Fitting a nanobody to a mixed polar and nonpolar face of CopZ

The chemical problem at this site on CopZ, a copper chaperone from Burkholderiales, was that charged side chains sat right beside a shallow patch of alanine, leucine and proline. A binder had to cover the nonpolar part without leaving buried carboxylates short of partners. Each binding effect below should be read as a prediction, since structures and outcomes alike were computed rather than measured.

Target: MKHVFTVTGMSCGHCVRAVTQAIRALDPQATVQVDLDAQRVEVESEQPRPALADAIRDEGYTVVD

Starting nanobody: EVQLVESGGGLVQPGGSLRLSCAASGFTSDDRPSSWVRQAPGKGLEWVSYINDKYGTINYADSVKGRFTISRDNSKNTLYLQMNSLRAEDTASYYCARLTRGAGYRWVWGQGTLVTVSS

The predicted pose of the binder on its target:
Amino acid sequence: MKHVFTVTGMSCGHCVRAVTQAIRALDPQATVQVDLDAQRVEVESEQPRPALADAIRDEGYTVVD
Amino acid sequence: EVQLVESGGGLVQPGGSLRLSCAASGFTSDDRPSSWVRQAPGKGLEWVSYINDKYGTINYADSVKGRFTISRDNSKNTLYLQMNSLRAEDTASYYCARLTRGAGYRWVWGQGTLVTVSS
């Protein structure tokens, strides 16, 4: 399933890697696309949406629901 | 060693209620996210409900909203699913799952409990 998140607090170049690694720790087969300028994270995963959101939150970012 | 044990399944008539329990052992305070997942006969897994009290998150699949309630008693280390207004399509094996950060970031699953909704 494809999920789109609005994520604030991604202020540095390392944020793409941090978000991608957090999602893939939860689902190693996930597809992750991060657009820093749009504040958007797109995830393709069979994990539940709230678990994906909370994985991003655990890295210190804000997920707007 | 982490372990989850479900109970409370059984045979119930349409419109009836059941409460499922999931007793957990071996988890740490960092292991907050928990879920109920079901598998109907011959079907894939469906995430039914999710709770993470670190962020105050509670979520339900659309198919069960308004009928099922997830809750957690941390003093008993037990997750619950209250199922009301049961329908034939709710017939499934119900699994609890808890996300651990032990040796990696992974869901730990129980063995499941069967719920049959039939006249």
């Amino acid at each position: 399933m494809k999920h789109v998140f609005t994520v604030t607090g991604m202020s540095c170049g390392h944020c793409v890697r941090a978000v991608t690694q957090a999602i893939r720790a939860l689902d190693p087969q996930a597809t992750v696309q991060v657009d820093l300028d749009a504040q958007r994270v797109e995830v393709e995963s069979e994990q539940p949406r709230p678990a994906l959101a909370d994985a991003i939150r655990d890295e210190g970012y804000t997920v707007v629901d | 060693e982490v372990q989850l044990v479900e109970s409370g399944g059984g045979l119930v008539q349409p419109g009836g209620s059941l409460r499922l329990s999931c007793a957990a052992s071996g988890f740490t305070s960092d292991d907050r996210p928990s879920s109920w997942v079901r598998q109907a006969p011959g079907k894939g897994l469906e995430w039914v409900s999710y709770i993470n009290d670190k962020y105050g998150t509670i979520n339900y699949a659309d198919s069960v909203k308004g009928r099922f309630t997830i809750s957690r008693d941390n003093s008993k280390n037990t997750l619950y699913l209250q199922m009301n207004s049961l329908r034939a399509e709710d017939t499934a094996s119900y699994y609890c799952a808890r996300l651990t950060r032990g040796a990696g970031y992974r869901w730990v699953w129980g063995q499941g409990t069967l719920v049959t909704v039939s006249s």

Numbering runs sequentially along each chain, with no antibody scheme. On the target, Ala22, Ala25, Leu26, Pro50, Ala51, Asp54, Ala55, Arg57 and Asp58 lay in helices, and Glu46, Gln47 and Pro48 in a loop. The starting nanobody laid CDR2 along the stretch from Pro50 to Asp58 and CDR3 over Ala25 and Leu26. Mutations are all in the binder, and each variant was compared with the reference, meaning the best design up to that point.

Variant 1, p.Asn59Arg, was predicted to hurt binding. In CDR2, Asn59 had packed against target Pro50, whereas the arginine variant could not be docked with confidence. A long, charged side chain may have been too much for that spot. The starting design remained the reference.

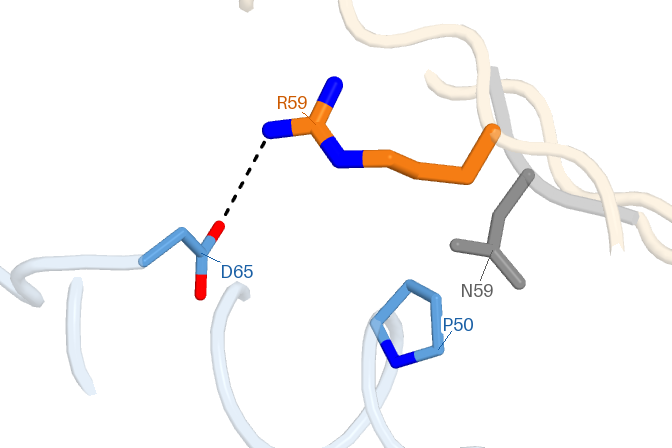
The p.Asn59Arg mutation near target Pro50 and Asp65, with the old side chain gray, the new one orange and target residues blue. The close-ups each come from a single predicted structure, whose polar contacts are dashed; the text follows the consensus of the predictions, so the two can differ.

With variant 2, p.Tyr50Phe, predicted affinity fell sharply. This CDR2 tyrosine had rested on target Pro50, Ala51 and Asp54 and hydrogen-bonded to Asp54. Phenylalanine lacks only the hydroxyl, yet no reliable complex emerged, suggesting that a ring covering this carboxylate also needed to offer it a donor.

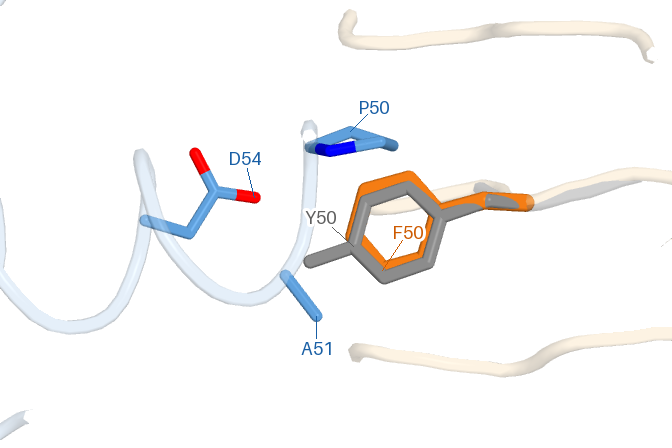
The p.Tyr50Phe variant laid onto the reference pose, beside target Pro50, Ala51 and Asp54.

As far as modelled binding went, variant 3, p.Tyr55Arg, was very detrimental. Tyr55 in CDR2 had lain across target Asp54, Arg57 and Asp58, hydrogen-bonding to both the side chain and backbone of Asp58. Arginine might seem a natural partner for two aspartates, but the binding mode became uncertain. Losing the ring and bringing a positive charge near Arg57 could both have contributed.

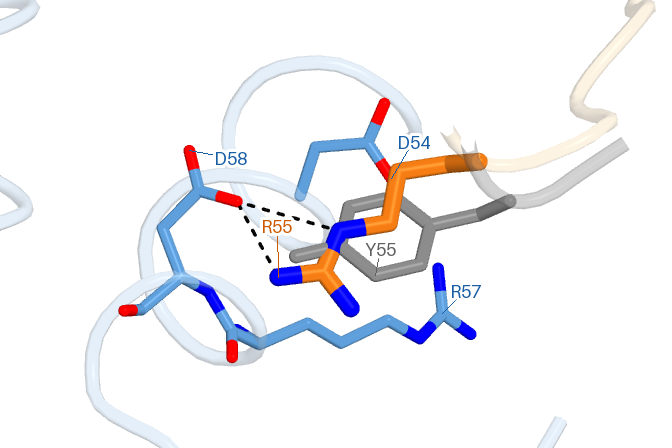
The p.Tyr55Arg mutation with target Asp54, Arg57 and Asp58.

Variant 4 combined p.Pro33Ala with p.Arg101Lys and seemed, in the model, to help binding. Position 33 in CDR1 had no consistent target contact with either residue. In CDR3, Arg101 had formed a salt bridge with target Asp58, which Lys101 only grazed. These contacts did not explain the gain, and neither mutation could be credited alone. Both were carried into the new reference.

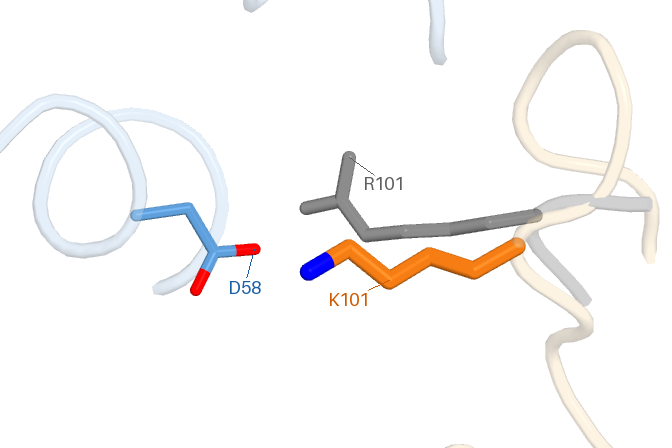
The p.Arg101Lys mutation beside target Asp58.

Variant 5, p.Lys101Arg, greatly weakened predicted affinity. Restoring arginine while keeping Ala33 replaced a glancing contact with target Asp58 by a complex that could not be placed reliably. Lysine was therefore preferred alongside Ala33. Since arginine had made a salt bridge in the starting design, the preference probably depended on the surrounding loops.

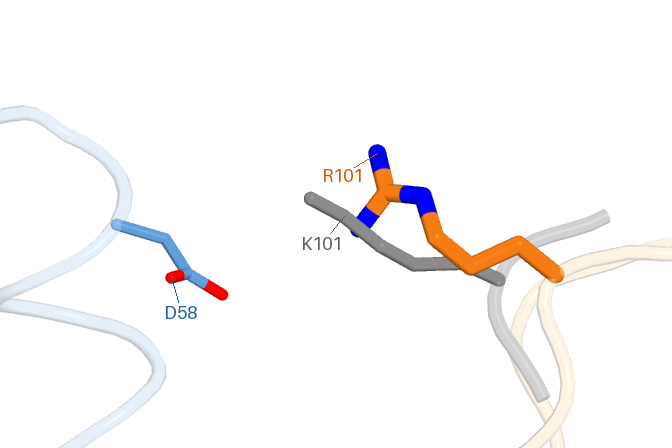
The p.Lys101Arg variant laid onto the reference pose, near target Asp58.

For modelled binding, variant 6, p.Tyr55Pro, was a large setback. Proline has neither the reach to cover target Asp54, Arg57 and Asp58 nor a donor to replace the tyrosine's hydrogen bonds, and it may also have distorted CDR2. No convincing docked structure resulted.

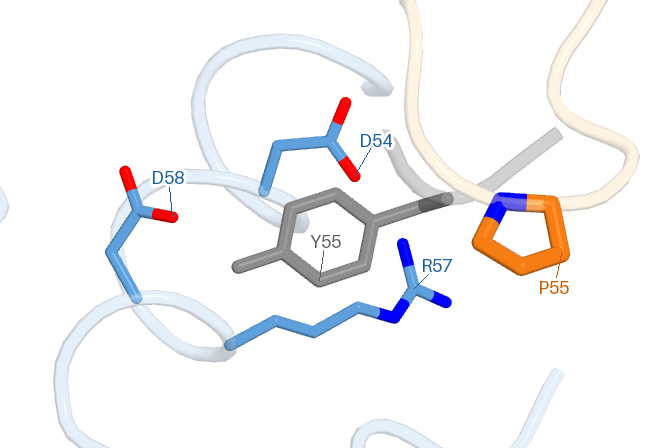
The p.Tyr55Pro variant laid onto the reference pose, with target Asp54, Arg57 and Asp58.

Variant 7, p.Tyr105Phe, was predicted to hurt binding badly. In the reference, this CDR3 tyrosine packed on target Ala25 and Leu26 and also hydrogen-bonded to Asp58. Phenylalanine should suit the nonpolar pair, yet its placement was uncertain, which pointed to the hydroxyl as an important link to the acidic side of the site.

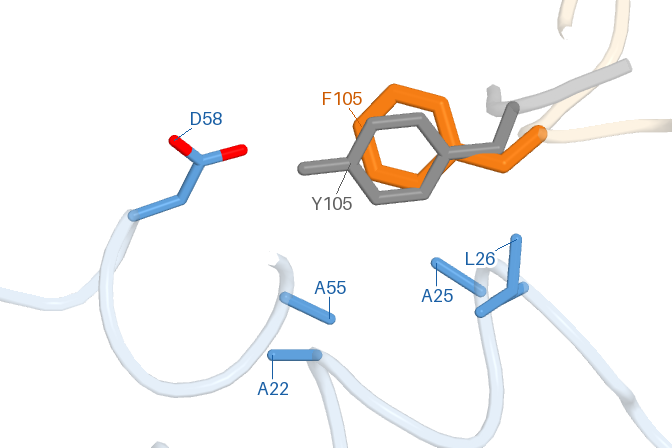
The p.Tyr105Phe mutation among target Ala25, Leu26, Ala55 and Asp58.

Computed affinity dropped steeply with variant 8, p.Tyr55Leu. Leucine offered hydrophobic bulk, but no flat face to lay over target Asp54 and Arg57 and no hydroxyl for Asp58. The model found no dependable arrangement, so nonpolar bulk alone apparently could not stand in for tyrosine.

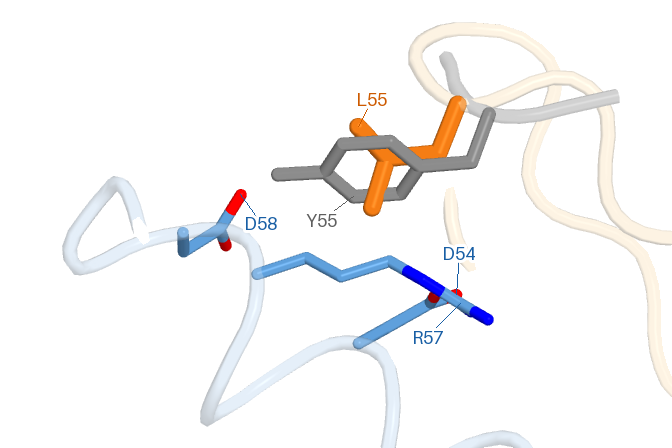
The p.Tyr55Leu mutation with target Asp54, Arg57 and Asp58.

Variant 9 paired p.Tyr50Glu with p.Tyr55Phe and was strongly detrimental to predicted binding. Glutamate put a negative charge where Tyr50 had hydrogen-bonded to target Asp54, while phenylalanine removed the hydroxyl that Tyr55 had offered Asp58. Either could account for the unresolved binding mode, and the variant did not separate them.

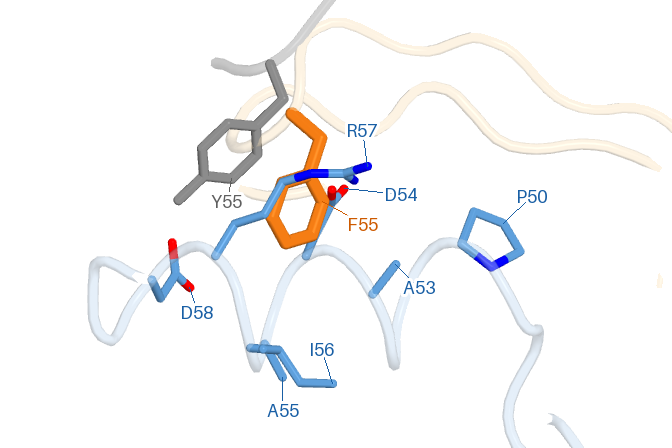
The p.Tyr55Phe mutation laid onto the reference pose, near target Asp54, Arg57 and Asp58.

Variant 10, p.Thr57Val, appeared in the model to hurt binding a great deal. Binder Thr57, in CDR2, had only brushed target Pro50, Asp54 and Arg57. Valine is nearly the same shape, with a methyl in place of the hydroxyl, but it gave no trustworthy complex. Such faint contacts did not explain so large a loss.

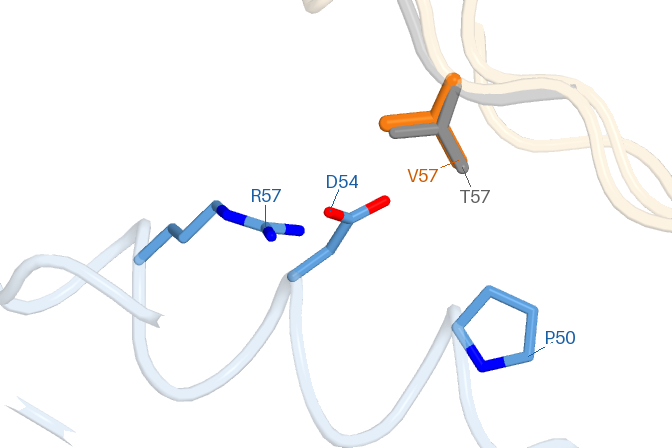
The p.Thr57Val variant laid onto the reference pose, near target Pro50, Asp54 and Arg57.

Variant 11, p.Arg32Tyr, improved predicted affinity. Arg32 in CDR1 had made no lasting contact, whereas tyrosine packed on target Asp58 and hydrogen-bonded to it and to the backbone of Asp54. Binder Thr57 also gained a hydrogen bond to Asp54. A rigid ring with a polar tip plausibly suited this helix better than a flexible cation, and Tyr32 joined the reference.

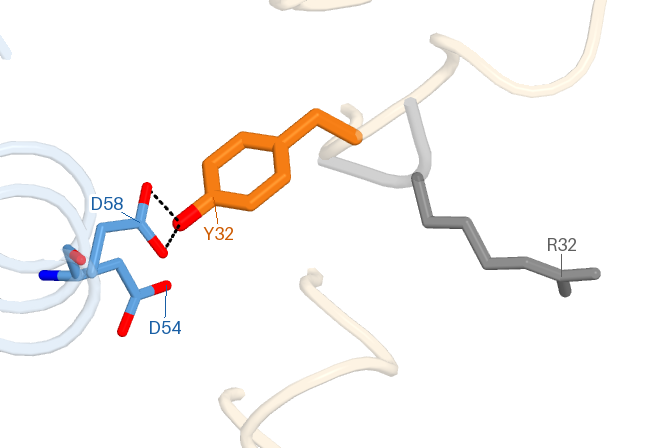
The p.Arg32Tyr mutation beside target Asp54 and Asp58.

As for modelled binding, variant 12, p.Asn52Ser with p.Tyr105Asp, was highly detrimental. Asn52 in CDR2 had packed on and hydrogen-bonded to target Asp54, which the shorter serine might not reach. Tyr105 had by now covered target Ala55 as well as Ala25 and Leu26, and aspartate traded its ring and donor for a charge like that of Asp58. Docking was inconclusive, and the blame could not be divided.

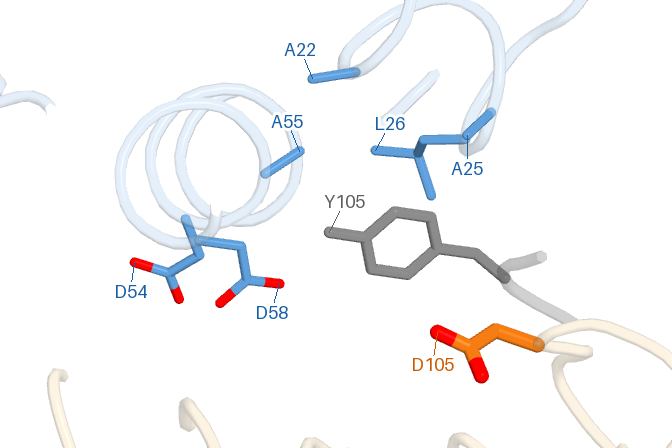
The p.Tyr105Asp mutation laid onto the reference pose, among target Ala25, Leu26, Ala55 and Asp58.

Variant 13, p.Thr57Lys with p.Tyr105Leu, was expected to hurt binding severely. Lys57 gave up threonine's hydrogen bond to target Asp54 and formed a salt bridge with Asp65, but it also pressed against the like charge of target Arg57. Leu105 kept only the Leu26 contact, losing Ala25, Ala55 and the bond to Asp58. The new salt bridge evidently did not offset the combined costs.

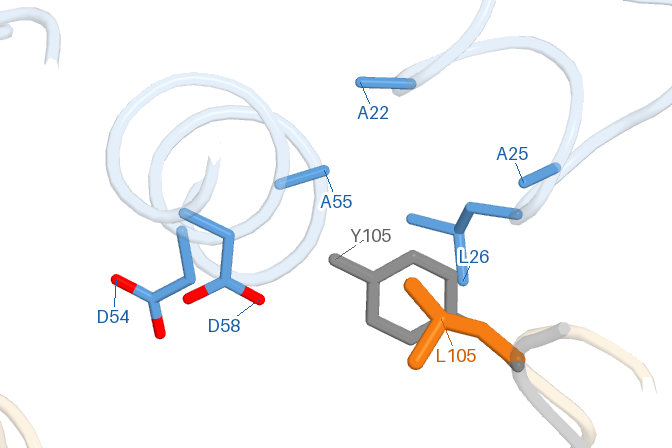
The p.Tyr105Leu mutation among target Ala25, Leu26, Ala55 and Asp58.

Variant 14, p.Tyr105Ile, weakened computed affinity by a wide margin. Isoleucine still packed on target Ala25 and Leu26 but missed Ala55 and could not hydrogen-bond to Asp58, and binder Thr57 lost its bond to Asp54. As with phenylalanine, a purely nonpolar side chain seemed to do only part of this position's job.

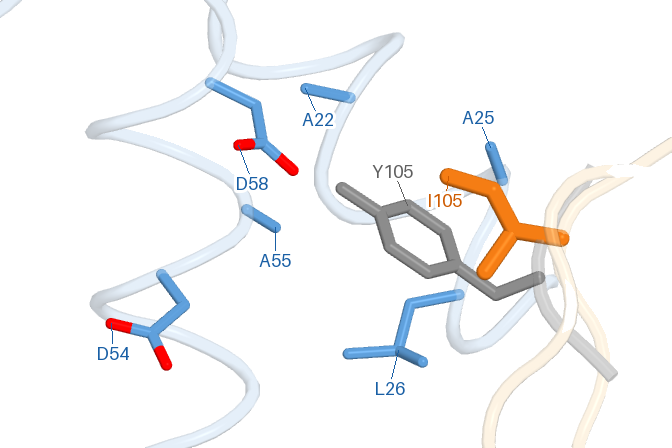
The p.Tyr105Ile mutation among target Ala25, Leu26, Ala55 and Asp58.

In terms of predicted binding, variant 15, p.Ser34Asp, was beneficial. Neither serine nor aspartate at this CDR1 position made steady contact with the target, so the contacts offered no explanation. An indirect effect on loop conformation was possible but not shown. Asp34 was carried forward.

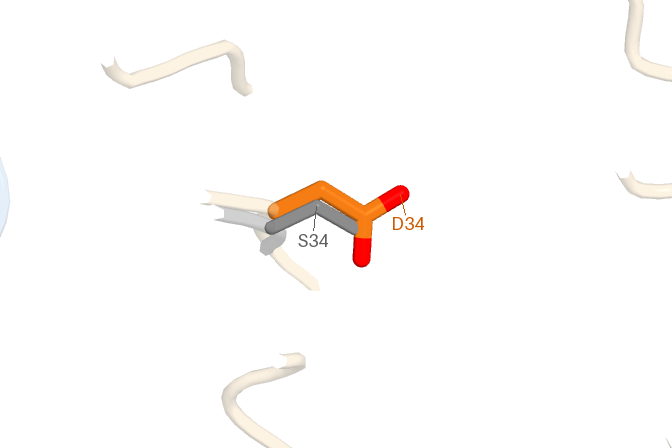
The p.Ser34Asp mutation, with no target residue close enough to be drawn.

Variant 16, p.Thr57Ile, seemed binding-neutral in the model, and the reference kept threonine. Isoleucine lost the hydrogen bond to target Asp54 and only skimmed Pro50, Asp54, Arg57 and Asp65. The hydroxyl was thus dispensable here. Valine had been tested before Tyr32 and Asp34 arrived, so the contrast might reflect either the background or the side chain.

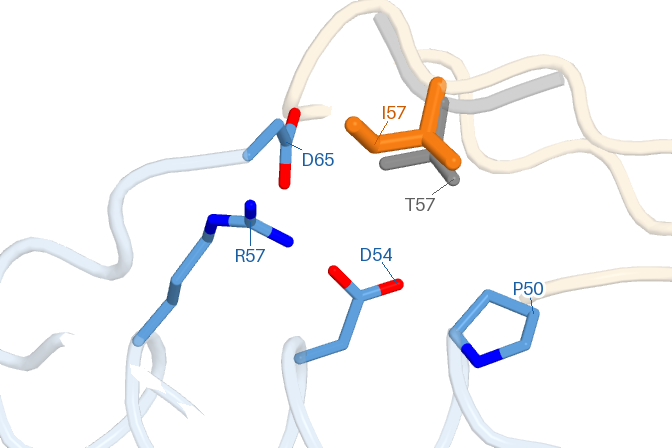
The p.Thr57Ile mutation near target Pro50, Asp54, Arg57 and Asp65.

Variant 17, p.Asn59Phe, markedly lowered predicted affinity. The ring kept asparagine's contact with target Pro50 and added Pro48, while binder Trp47, Thr57 and Lys101 gained packing on Gln47, Pro50 and Asp58, respectively. However, binder Tyr55 lost a hydrogen bond to the backbone of target Arg57, and Trp107 came off Pro48. Together with the arginine result, this suggested that bulk at position 59 disturbed the fit elsewhere.

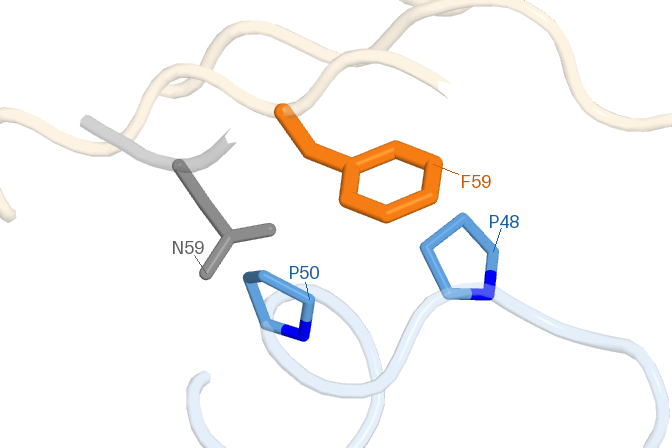
The p.Asn59Phe mutation beside target Pro48 and Pro50.

The best design overall was variant 15, carrying p.Arg32Tyr, p.Pro33Ala, p.Ser34Asp and p.Arg101Lys. It was predicted to bind far better than the start, with a confidently modelled interface.

Final nanobody: EVQLVESGGGLVQPGGSLRLSCAASGFTSDDYADSWVRQAPGKGLEWVSYINDKYGTINYADSVKGRFTISRDNSKNTLYLQMNSLRAEDTASYYCARLTKGAGYRWVWGQGTLVTVSS

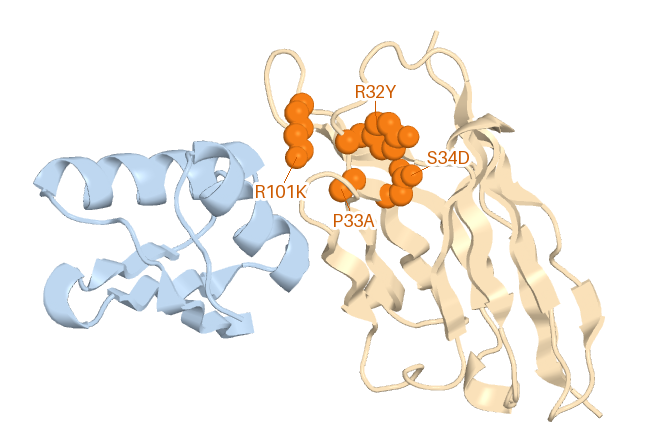
The final complex, with the target pale blue, the binder pale orange and the side chains that differ from the start as orange spheres.

Taken together, the predictions favored surrounding target Asp54 and Asp58 with hydrogen-bond donors, especially tyrosines that could pack at the same time. In the final model, binder Tyr50 covered Pro50 and Ala51 while bonding to Asp54, joined there by Asn52 and Thr57. Tyr55 lay along Asp54, Arg57 and Asp58, and Tyr105 linked the Ala25, Leu26 and Ala55 patch to Asp58. Binder Lys54 and Lys101 both formed salt bridges with Asp58. Around the edges, binder Leu99 met Leu26, Trp47 and Trp107 met Pro48, and Trp107 bonded to Gln47, though none of these three was varied.

The predictions also favored a compact residue at binder position 59, threonine or isoleucine at 57, and lysine at 101 alongside Ala33. Tyr32 and Asp34 were preferred in CDR1, although neither held a steady contact in the final model. The changes to avoid were replacing tyrosine at 50, 55 or 105, even with another hydrophobic residue, adding bulk beside target Pro50, and probably placing a positive charge against target Arg57.